Designing a nanobody against a putative metal-sulfur cluster biosynthetic enzyme

The target is a putative metal-sulfur cluster biosynthetic enzyme from Desulfomonile tiedjei.

Target sequence: MSRRDELEQVLSQIIDPETGLSIVRMEIIHDLAEHDGKVSLVFRPSSPVCPMAYSLANAIKQKIGSIEWVDSVTINVENFVRADHLQSLLNG

Starting nanobody, numbered sequentially along the chain: QVQLQESGGGLVQAGGSLRLSCAASGSISSINAMGWYRQAPGKEREFVAGIASGGSTNYADSVKGRFTISRDNAKNTVYLQMNSLKPEDTAVYYCAVTFYPPGDELLPIPEFYDYWGQGTQVTVSS

Modelled complex:
Amino acid sequence: MSRRDELEQVLSQIIDPETGLSIVRMEIIHDLAEHDGKVSLVFRPSSPVCPMAYSLANAIKQKIGSIEWVDSVTINVENFVRADHLQSLLNG
Amino acid sequence: QVQLQESGGGLVQAGGSLRLSCAASGSISSINAMGWYRQAPGKEREFVAGIASGGSTNYADSVKGRFTISRDNAKNTVYLQMNSLKPEDTAVYYCAVTFYPPGDELLPIPEFYDYWGQGTQVTVSS
């Protein structure tokens, strides 16, 4: 299993409790990339006022970070009114 | 959507006790973490206690030994037993819940809670 396939597999396990869908099917993760154990992605919630933006973005980071070969996770946040604050909490 | 209903607030003499309850309802399967926050007039909202689905707890230093958080997962309800109350405990107490628990060290950060109650007033007279 490639590192990219493993990333997509673990992310598919995160379920939105209100829709019952995997978050990968909701198109909120973009530009997923991996280089030498450094993972980056863009988190783009479907609404700029998503009430679950903080908890969901943190869940994404924790799930990727649980993989043994992952050295770091960087999440850039878009389409959210408090994007800078959320991004600083995730990457700080 | 999730609705939170707090109850159990009121006026109490210093040294007294109150028990707060917060019931979560709505179209959800389960709540992963629940917590209590409080806000006194002119102050920022502060963390009081949190409990994860696995039962681990976190308390603000100012309430340790006096307050006890517990939950009934079958009822999606969290409780806060407040003993030895002091005038500085006077505040509006808010219940909060999240579907994706932030881990024990992040339980005190309010932005990681998805839904909040309307609050219940606790007033401790000297």
């Amino acid at each position: 299993m490639s590192r990219r396939d493993e990333l997509e597999q673990v992310l598919s396990q995160i379920i939105d409790p209100e829709t019952g869908l995997s978050i990968v099917r909701m198109e909120i993760i973009h530009d997923l990339a991996e280089h030498d154990g450094k993972v980056s992605l863009v988190f783009r919630p479907s609404s700029p006022v998503c009430p679950m933006a903080y908890s969901l973005a943190n869940a994404i980071k924790q799930k990727i970070g649980s993989i043994e070969w992952v050295d770091s996770v960087t999440i850039n946040v878009e389409n959210f009114v408090r994007a800078d604050h959320l991004q600083s909490l995730l990457n700080g | 959507q999730v609705q939170l209903q707090e109850s159990g607030g009121g006026l109490v003499q210093a040294g007294g006790s109150l028990r707060l309850s917060c019931a979560a309802s709505g179209s959800i399967s389960s709540i992963n973490a629940m917590g209590w926050y409080r806000q006194a007039p002119g102050k920022e909202r502060e963390f009081v206690a949190g409990i994860a689905s696995g039962g681990s707890t976190n308390y603000a230093d100012s309430v340790k030994g006096r307050f006890t958080i517990s939950r009934d997962n079958a009822k999606n309800t969290v409780y806060l037993q407040m003993n030895s109350l002091k005038p500085e405990d006077t505040a509006v107490y808010y219940c909060a819940v999240t579907f994706y628990p932030p881990g024990d060290e992040l339980l005190p950060i309010p932005e990681f809670y998805d839904y909040w109650g309307q609050g219940t007033q606790v007033t401790v007279s000297s």

All structures and binding outcomes here are computed predictions, not laboratory measurements.

Trial 1 is Y100R+D114T, in the binder's CDR3 loop. Tyr100 lies against the target's Ile14, Ser55, Leu56 and Ala59 and hydrogen-bonds to the Ile15 backbone, while Asp114 contacts Met52 and hydrogen-bonds to Ser55. Versus the starting design, our first reference, the variant is predicted to bind worse. No reliable pose emerges. A charged arginine may suit this largely nonpolar patch poorly, though either substitution could be responsible.

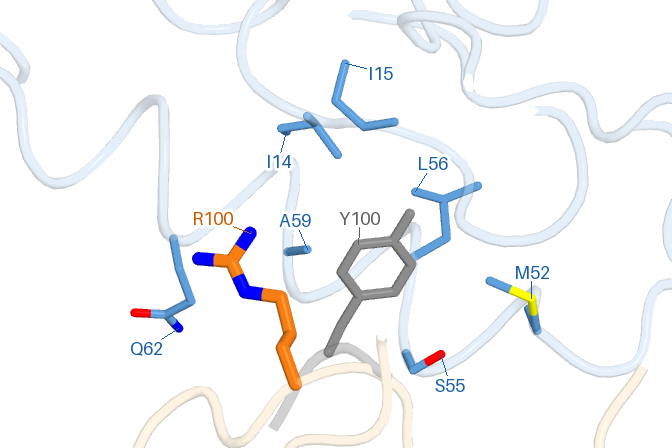
Y100R overlaid on the earlier pose near target Ile14, Ser55, Leu56 and Ala59, with the old side chain gray, the new one orange and target residues blue. Throughout, dashed lines are the polar contacts of just the one model drawn; only those that persist from model to model count as bonds in the text.

Trial 2, G103D, replaces a glycine with no stable target contact. The predicted call is better, and this becomes the reference. Asp103 hydrogen-bonds to the target's Gln62, although binder Glu111 loses contact with target His85. The carboxylate probably helps by accepting a bond from the glutamine amide.

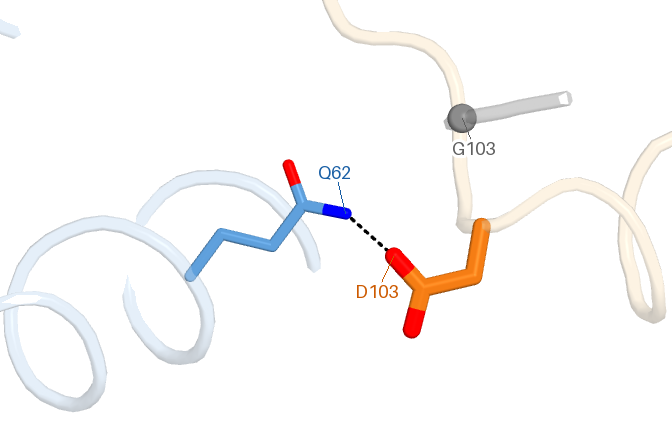
G103D beside target Gln62.

Trial 3, Y100W, enlarges the ring resting on target Ile14, Leu56 and Ala59. The complex is likely looser than with the reference. Its geometry is uncertain, but tryptophan lacks tyrosine's hydroxyl and may be hard to fit among the current neighbors.

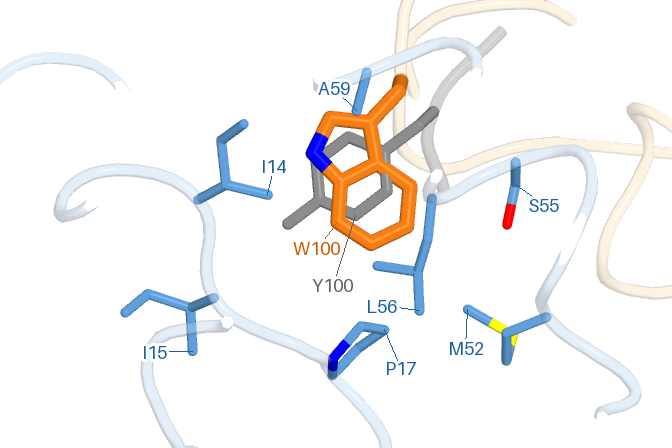
Y100W with target Ile14, Ile15, Leu56 and Ala59.

Trial 4 is P102R+F112L. Binder Pro102 only brushes target Asn58 and Gln62, whereas Phe112 sits against Tyr54, Asn58 and Leu89. Predicted binding comes out weaker than for the reference, with no dependable pose. Leucine may cover less surface than the ring, or the loop may miss proline's stiffness.

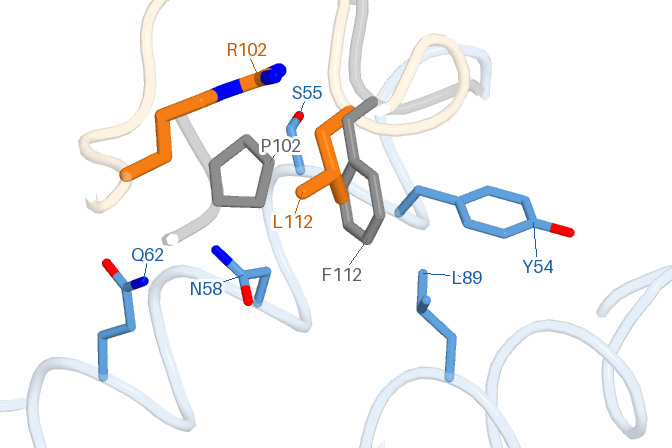
P102R+F112L with target Tyr54, Asn58, Gln62 and Leu89.

Trial 5, L106I+F112Y, alters a leucine that grazes target Leu89 and adds a hydroxyl to the ring beside Tyr54. Predicted affinity goes down. Tyr112 keeps phenylalanine's partners, and Ile106 has no lasting contact. Elsewhere, binder Tyr100, Asp103 and Glu111 gain packing with target Pro17, Gln62 and His85, respectively, so the contacts do not readily explain the decline.

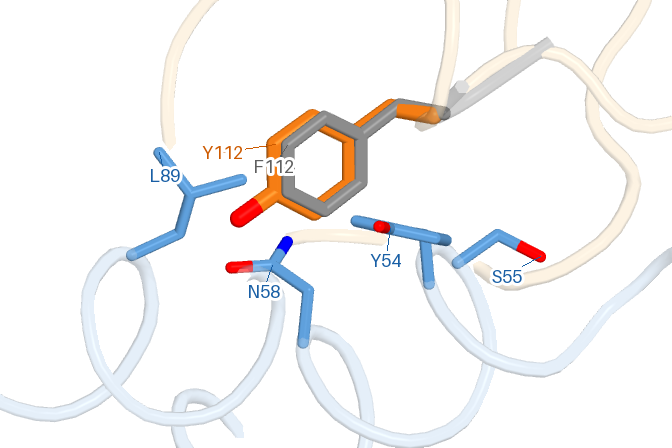
F112Y with target Tyr54, Asn58 and Leu89.

Trial 6, Y100N+P102G+F112L, changes the binder's rings on the target's Ile14 and Tyr54 patches, plus the proline near Gln62. Versus the reference, it is predicted to bind far worse, and cannot be placed reliably. Losing aromatic surface while loosening the loop with glycine is a plausible cause.

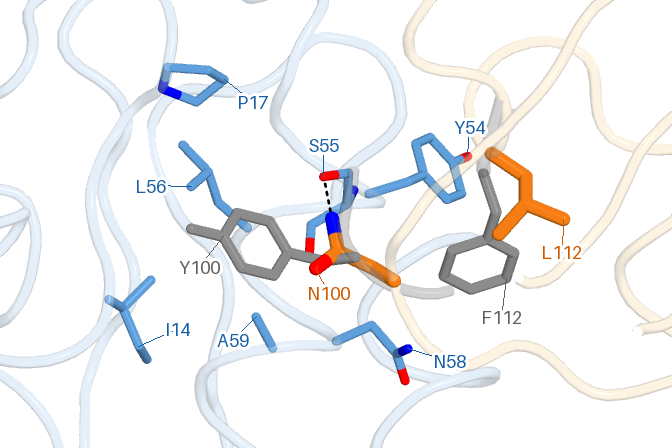
Y100N+F112L with target Ile14, Tyr54, Leu56 and Asn58.

Trial 7 is F99M+D103E+Y115P. Binder Phe99 contacts target Pro17 and Met52, Asp103 hydrogen-bonds to Gln62, and Tyr115 to Glu18. The predicted call is far worse, with no trustworthy pose. Proline cannot offer tyrosine's hydrogen bond and glutamate may overreach Gln62, but the effects cannot be separated.

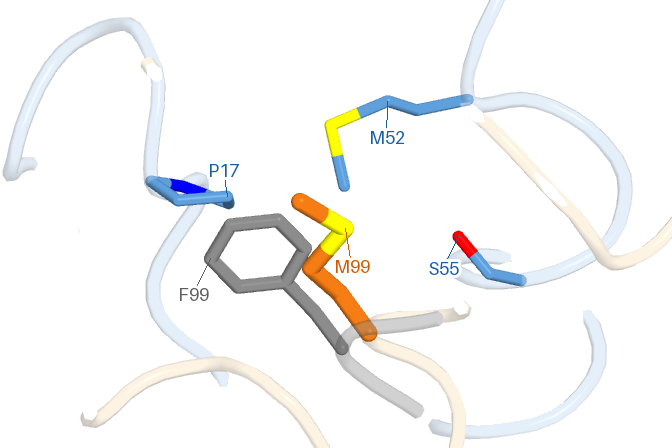
F99M overlaid on the earlier pose near target Pro17 and Met52.

Trial 8 is T98N+P102I. Binder Thr98 lightly touches target Ser55, as Pro102 does Asn58 and Gln62. The complex is likely about as tight as with the reference, which stays. Asn98 still skims Ser55, Ile102 skims only Asn58, and binder Tyr100 gains target Met52. These marginal contacts apparently tolerate this pair, and proline seems dispensable at 102.

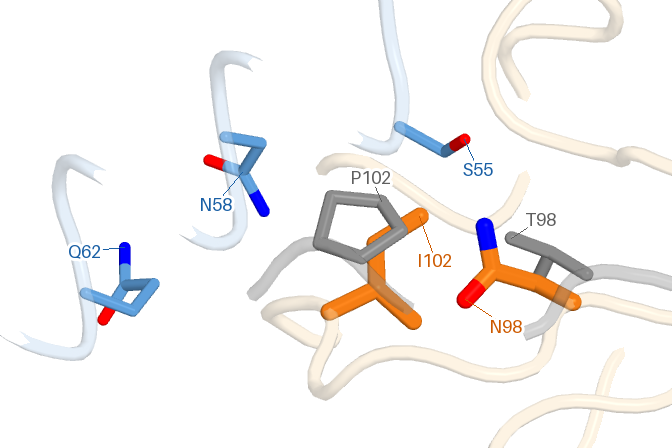
T98N+P102I with target Ser55, Asn58 and Gln62.

Trial 9, P102K+F112W, changes the proline near target Gln62 and the ring against Tyr54, Asn58 and Leu89. Modelled binding comes out much weaker than for the reference, and the pose is unresolved. Tryptophan may be too bulky here, or lysine unwelcome at 102.

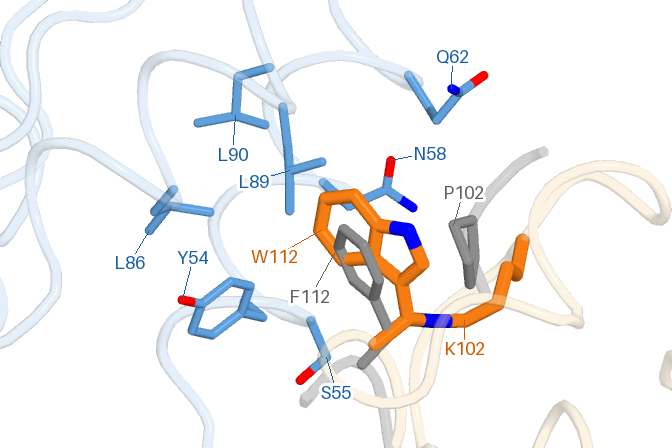
P102K+F112W with target Tyr54, Asn58, Gln62 and Leu89.

Trial 10, Y100D+F112V, replaces the binder's rings that cover target Ile14 and Leu56, and Tyr54 and Leu89. Predicted affinity drops sharply, leaving no credible pose. Aspartate would be costly to bury among hydrocarbon side chains, and valine is probably too short to replace phenylalanine.

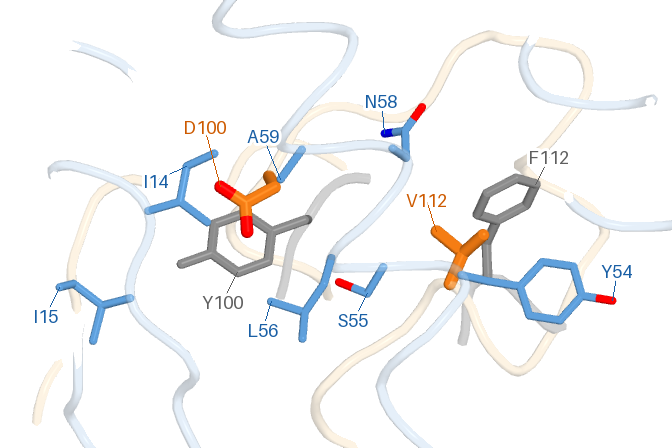
Y100D+F112V with target Ile14, Tyr54, Leu56 and Asn58.

Trial 11, F99L+Y100W, changes adjacent binder rings, the first on target Pro17 and Met52, the second on the Ile14 patch. Versus the reference, it is predicted to bind better, and both substitutions are carried forward. Leu99 keeps only Pro17. Trp100 covers target Ile14, Pro17, Met52, Ser55, Leu56 and Ala59, and the hydrogen bond to Ile15 gives way to one from its backbone to Asn58. Since Y100W alone fares worse on the same reference, the smaller leucine probably makes room for it. Neighboring substitutions need not add up independently.

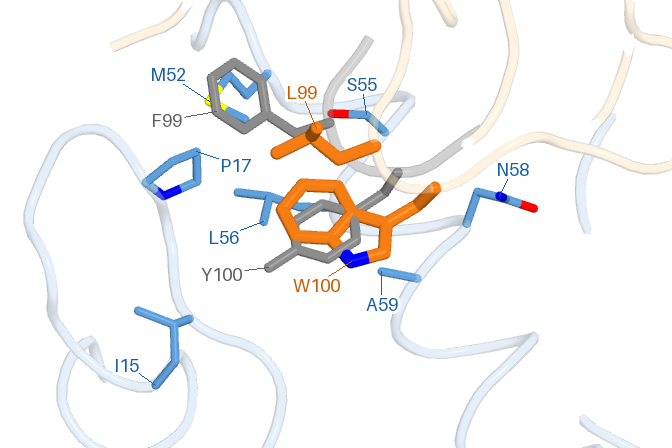
F99L+Y100W with target Pro17, Met52, Leu56 and Asn58.

Trial 12 is L106Q+E111D+F112I. Binder Leu106 grazes target Leu89, Glu111 lies against Tyr54 and forms a salt bridge with Arg82, and Phe112 contacts Tyr54, Asn58 and Leu89. The predicted call is far worse, without a dependable pose. The shorter aspartate may struggle to reach Arg82, while the other changes reduce nonpolar cover of Leu89.

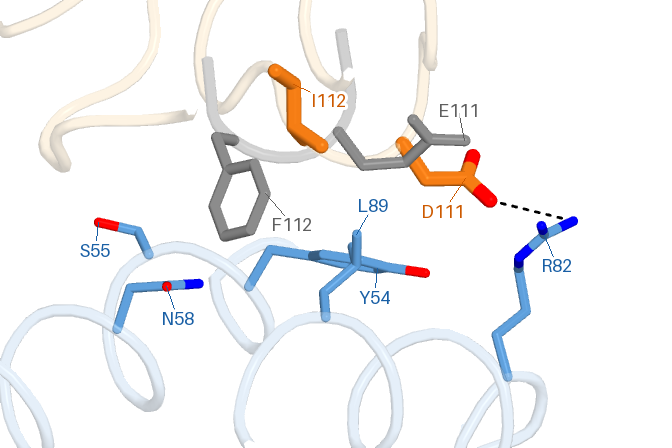
E111D+F112I with target Tyr54, Arg82 and Leu89.

Trial 13 is W100L+P101S+P102I. Binder Trp100 spans the target's Ile14 patch, the Pro101 backbone hydrogen-bonds to Asn58 and Gln62, and Pro102 brushes both. The complex is likely much looser than with the reference, and its arrangement is uncertain. Because P102I is tolerated in trial 8, suspicion falls more on the lost indole ring or a more flexible backbone at 101.

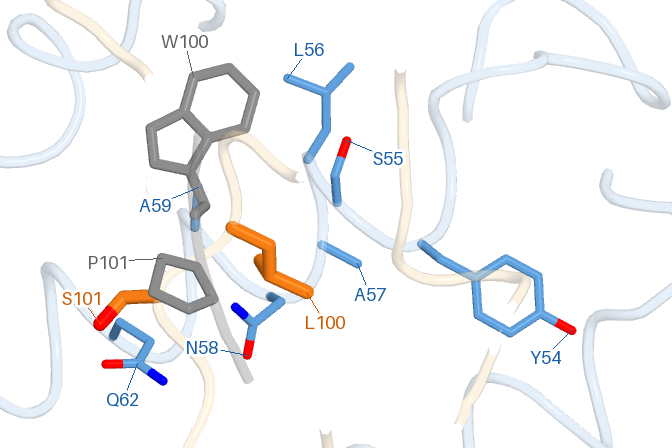
W100L+P101S overlaid on the earlier pose near target Leu56, Asn58, Ala59 and Gln62.

Trial 14, T98S, removes a methyl group from a residue that just reaches target Ser55. Predicted binding comes out far weaker than for the reference, with no reliable pose. So slight a contact does not explain this. Position 98 may help shape the loop, although asparagine is tolerated there in trial 8.

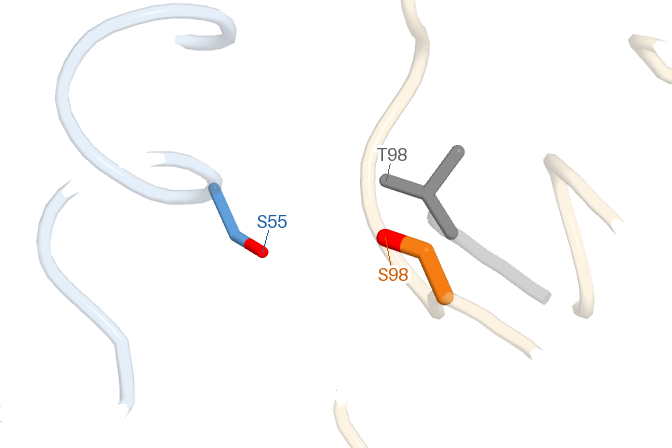
T98S beside target Ser55.

Trial 15 is P102I+D104P+L107R. Binder Pro102 skims target Asn58 and Gln62, while Asp104 and Leu107 make no persistent contact. Predicted affinity goes up, and this becomes the reference. Ile102 skims Asn58, and Pro104 and Arg107 remain without steady partners. Binder Leu106 now settles against target Leu89 and Phe112 reaches Leu86, while Trp100 loses its backbone bond to Asn58. The gain may come indirectly from loop shape, and no single substitution can be credited.

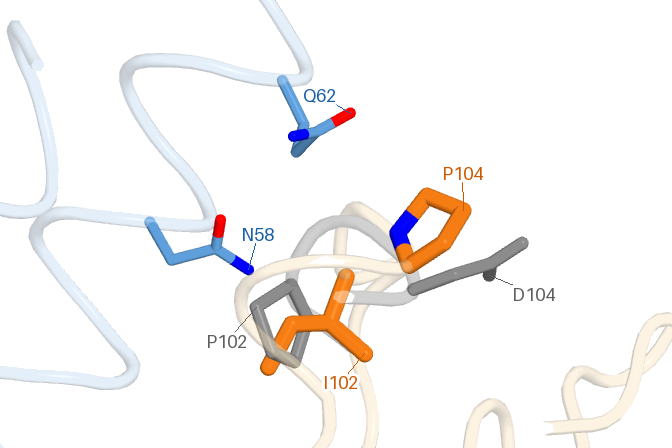
P102I+D104P with target Asn58 and Gln62.

Trial 16 is G54S+D114V. Binder Gly54, in CDR2, has no stable target contact, and Asp114 touches target Met52 and hydrogen-bonds to Ser55. Versus the reference, the pair is predicted to bind better, and is kept. Binder Ser54 gains no partner. Val114 retains Met52, and target Ser55 now bonds to the backbone of binder Phe112. Valine plausibly suits methionine better than a charge does, though its effect is not isolated.

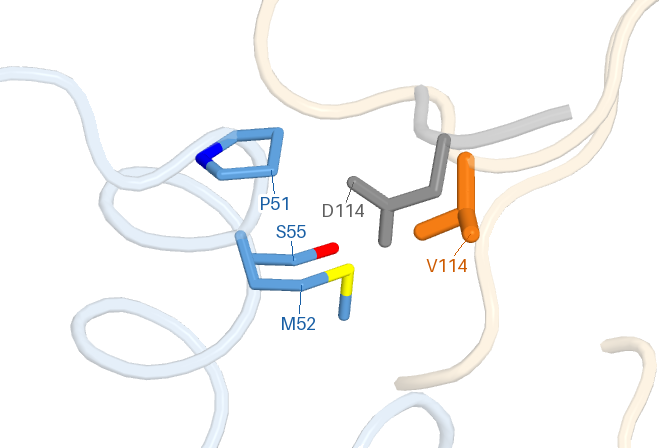
D114V with target Pro51, Met52 and Ser55.

Trial 17 is P101T+I109V+F112Y. The binder's Pro101 backbone bonds to target Asn58, Ile109 rests on Leu89, and Phe112 contacts Tyr54, Asn58, Leu86 and Leu89 while its backbone bonds to Ser55. The predicted call is far worse, with no convincing pose. A freer backbone, a shorter side chain and a hydroxyl near the leucines could each contribute.

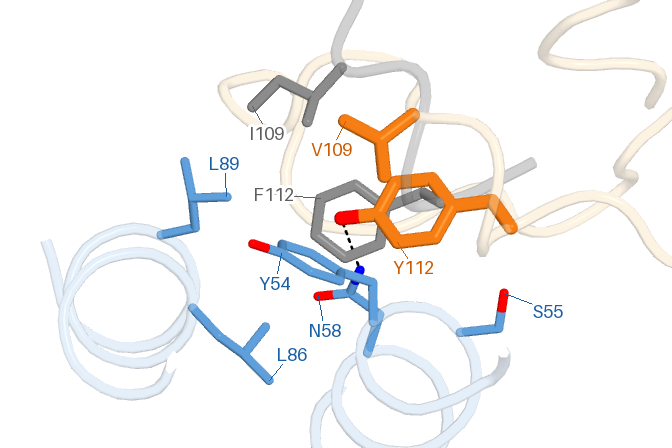
I109V+F112Y with target Tyr54, Asn58, Leu86 and Leu89.

The best design overall comes from trial 16 and carries G54S+F99L+Y100W+P102I+G103D+D104P+L107R+D114V. It is predicted to bind far better than the start, with a confidently modelled interface.

Final sequence: QVQLQESGGGLVQAGGSLRLSCAASGSISSINAMGWYRQAPGKEREFVAGIASSGSTNYADSVKGRFTISRDNAKNTVYLQMNSLKPEDTAVYYCAVTLWPIDPELRPIPEFYVYWGQGTQVTVSS

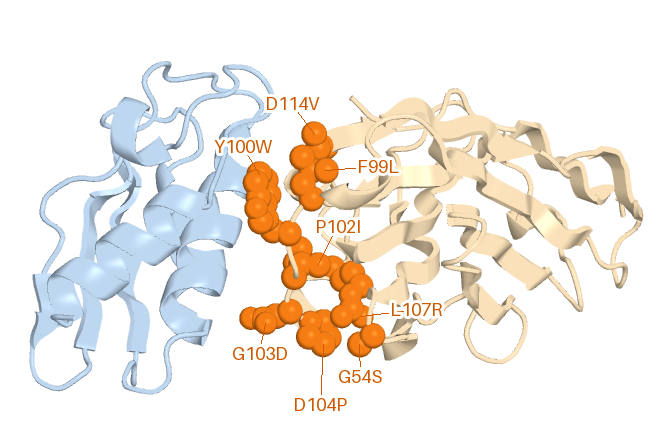
The final complex, with the target pale blue, the binder pale orange and side chains that differ from the start as orange spheres.

The predictions favor a CDR3 that anchors two aromatic rings on this target. Position 100 needs a large ring over target Ile14, Met52, Leu56 and Ala59, with tryptophan favored when paired with Leu99 on target Pro17. Position 112 favors phenylalanine against target Tyr54, Asn58, Leu86 and Leu89. Aliphatic side chains complete the cover, with binder Leu106 and Ile109 on target Leu89 and Val114 on Met52. The favored polar links join binder Asp103 to target Gln62, Glu111 to Arg82, and the backbones of Pro101 and Phe112 to Asn58 and Ser55, respectively.

The predictions argue against serine at 98, small or charged residues at 100, and replacing Pro101 or Phe112. Apart from the serine, these warnings come from combined substitutions, so individual blame remains uncertain.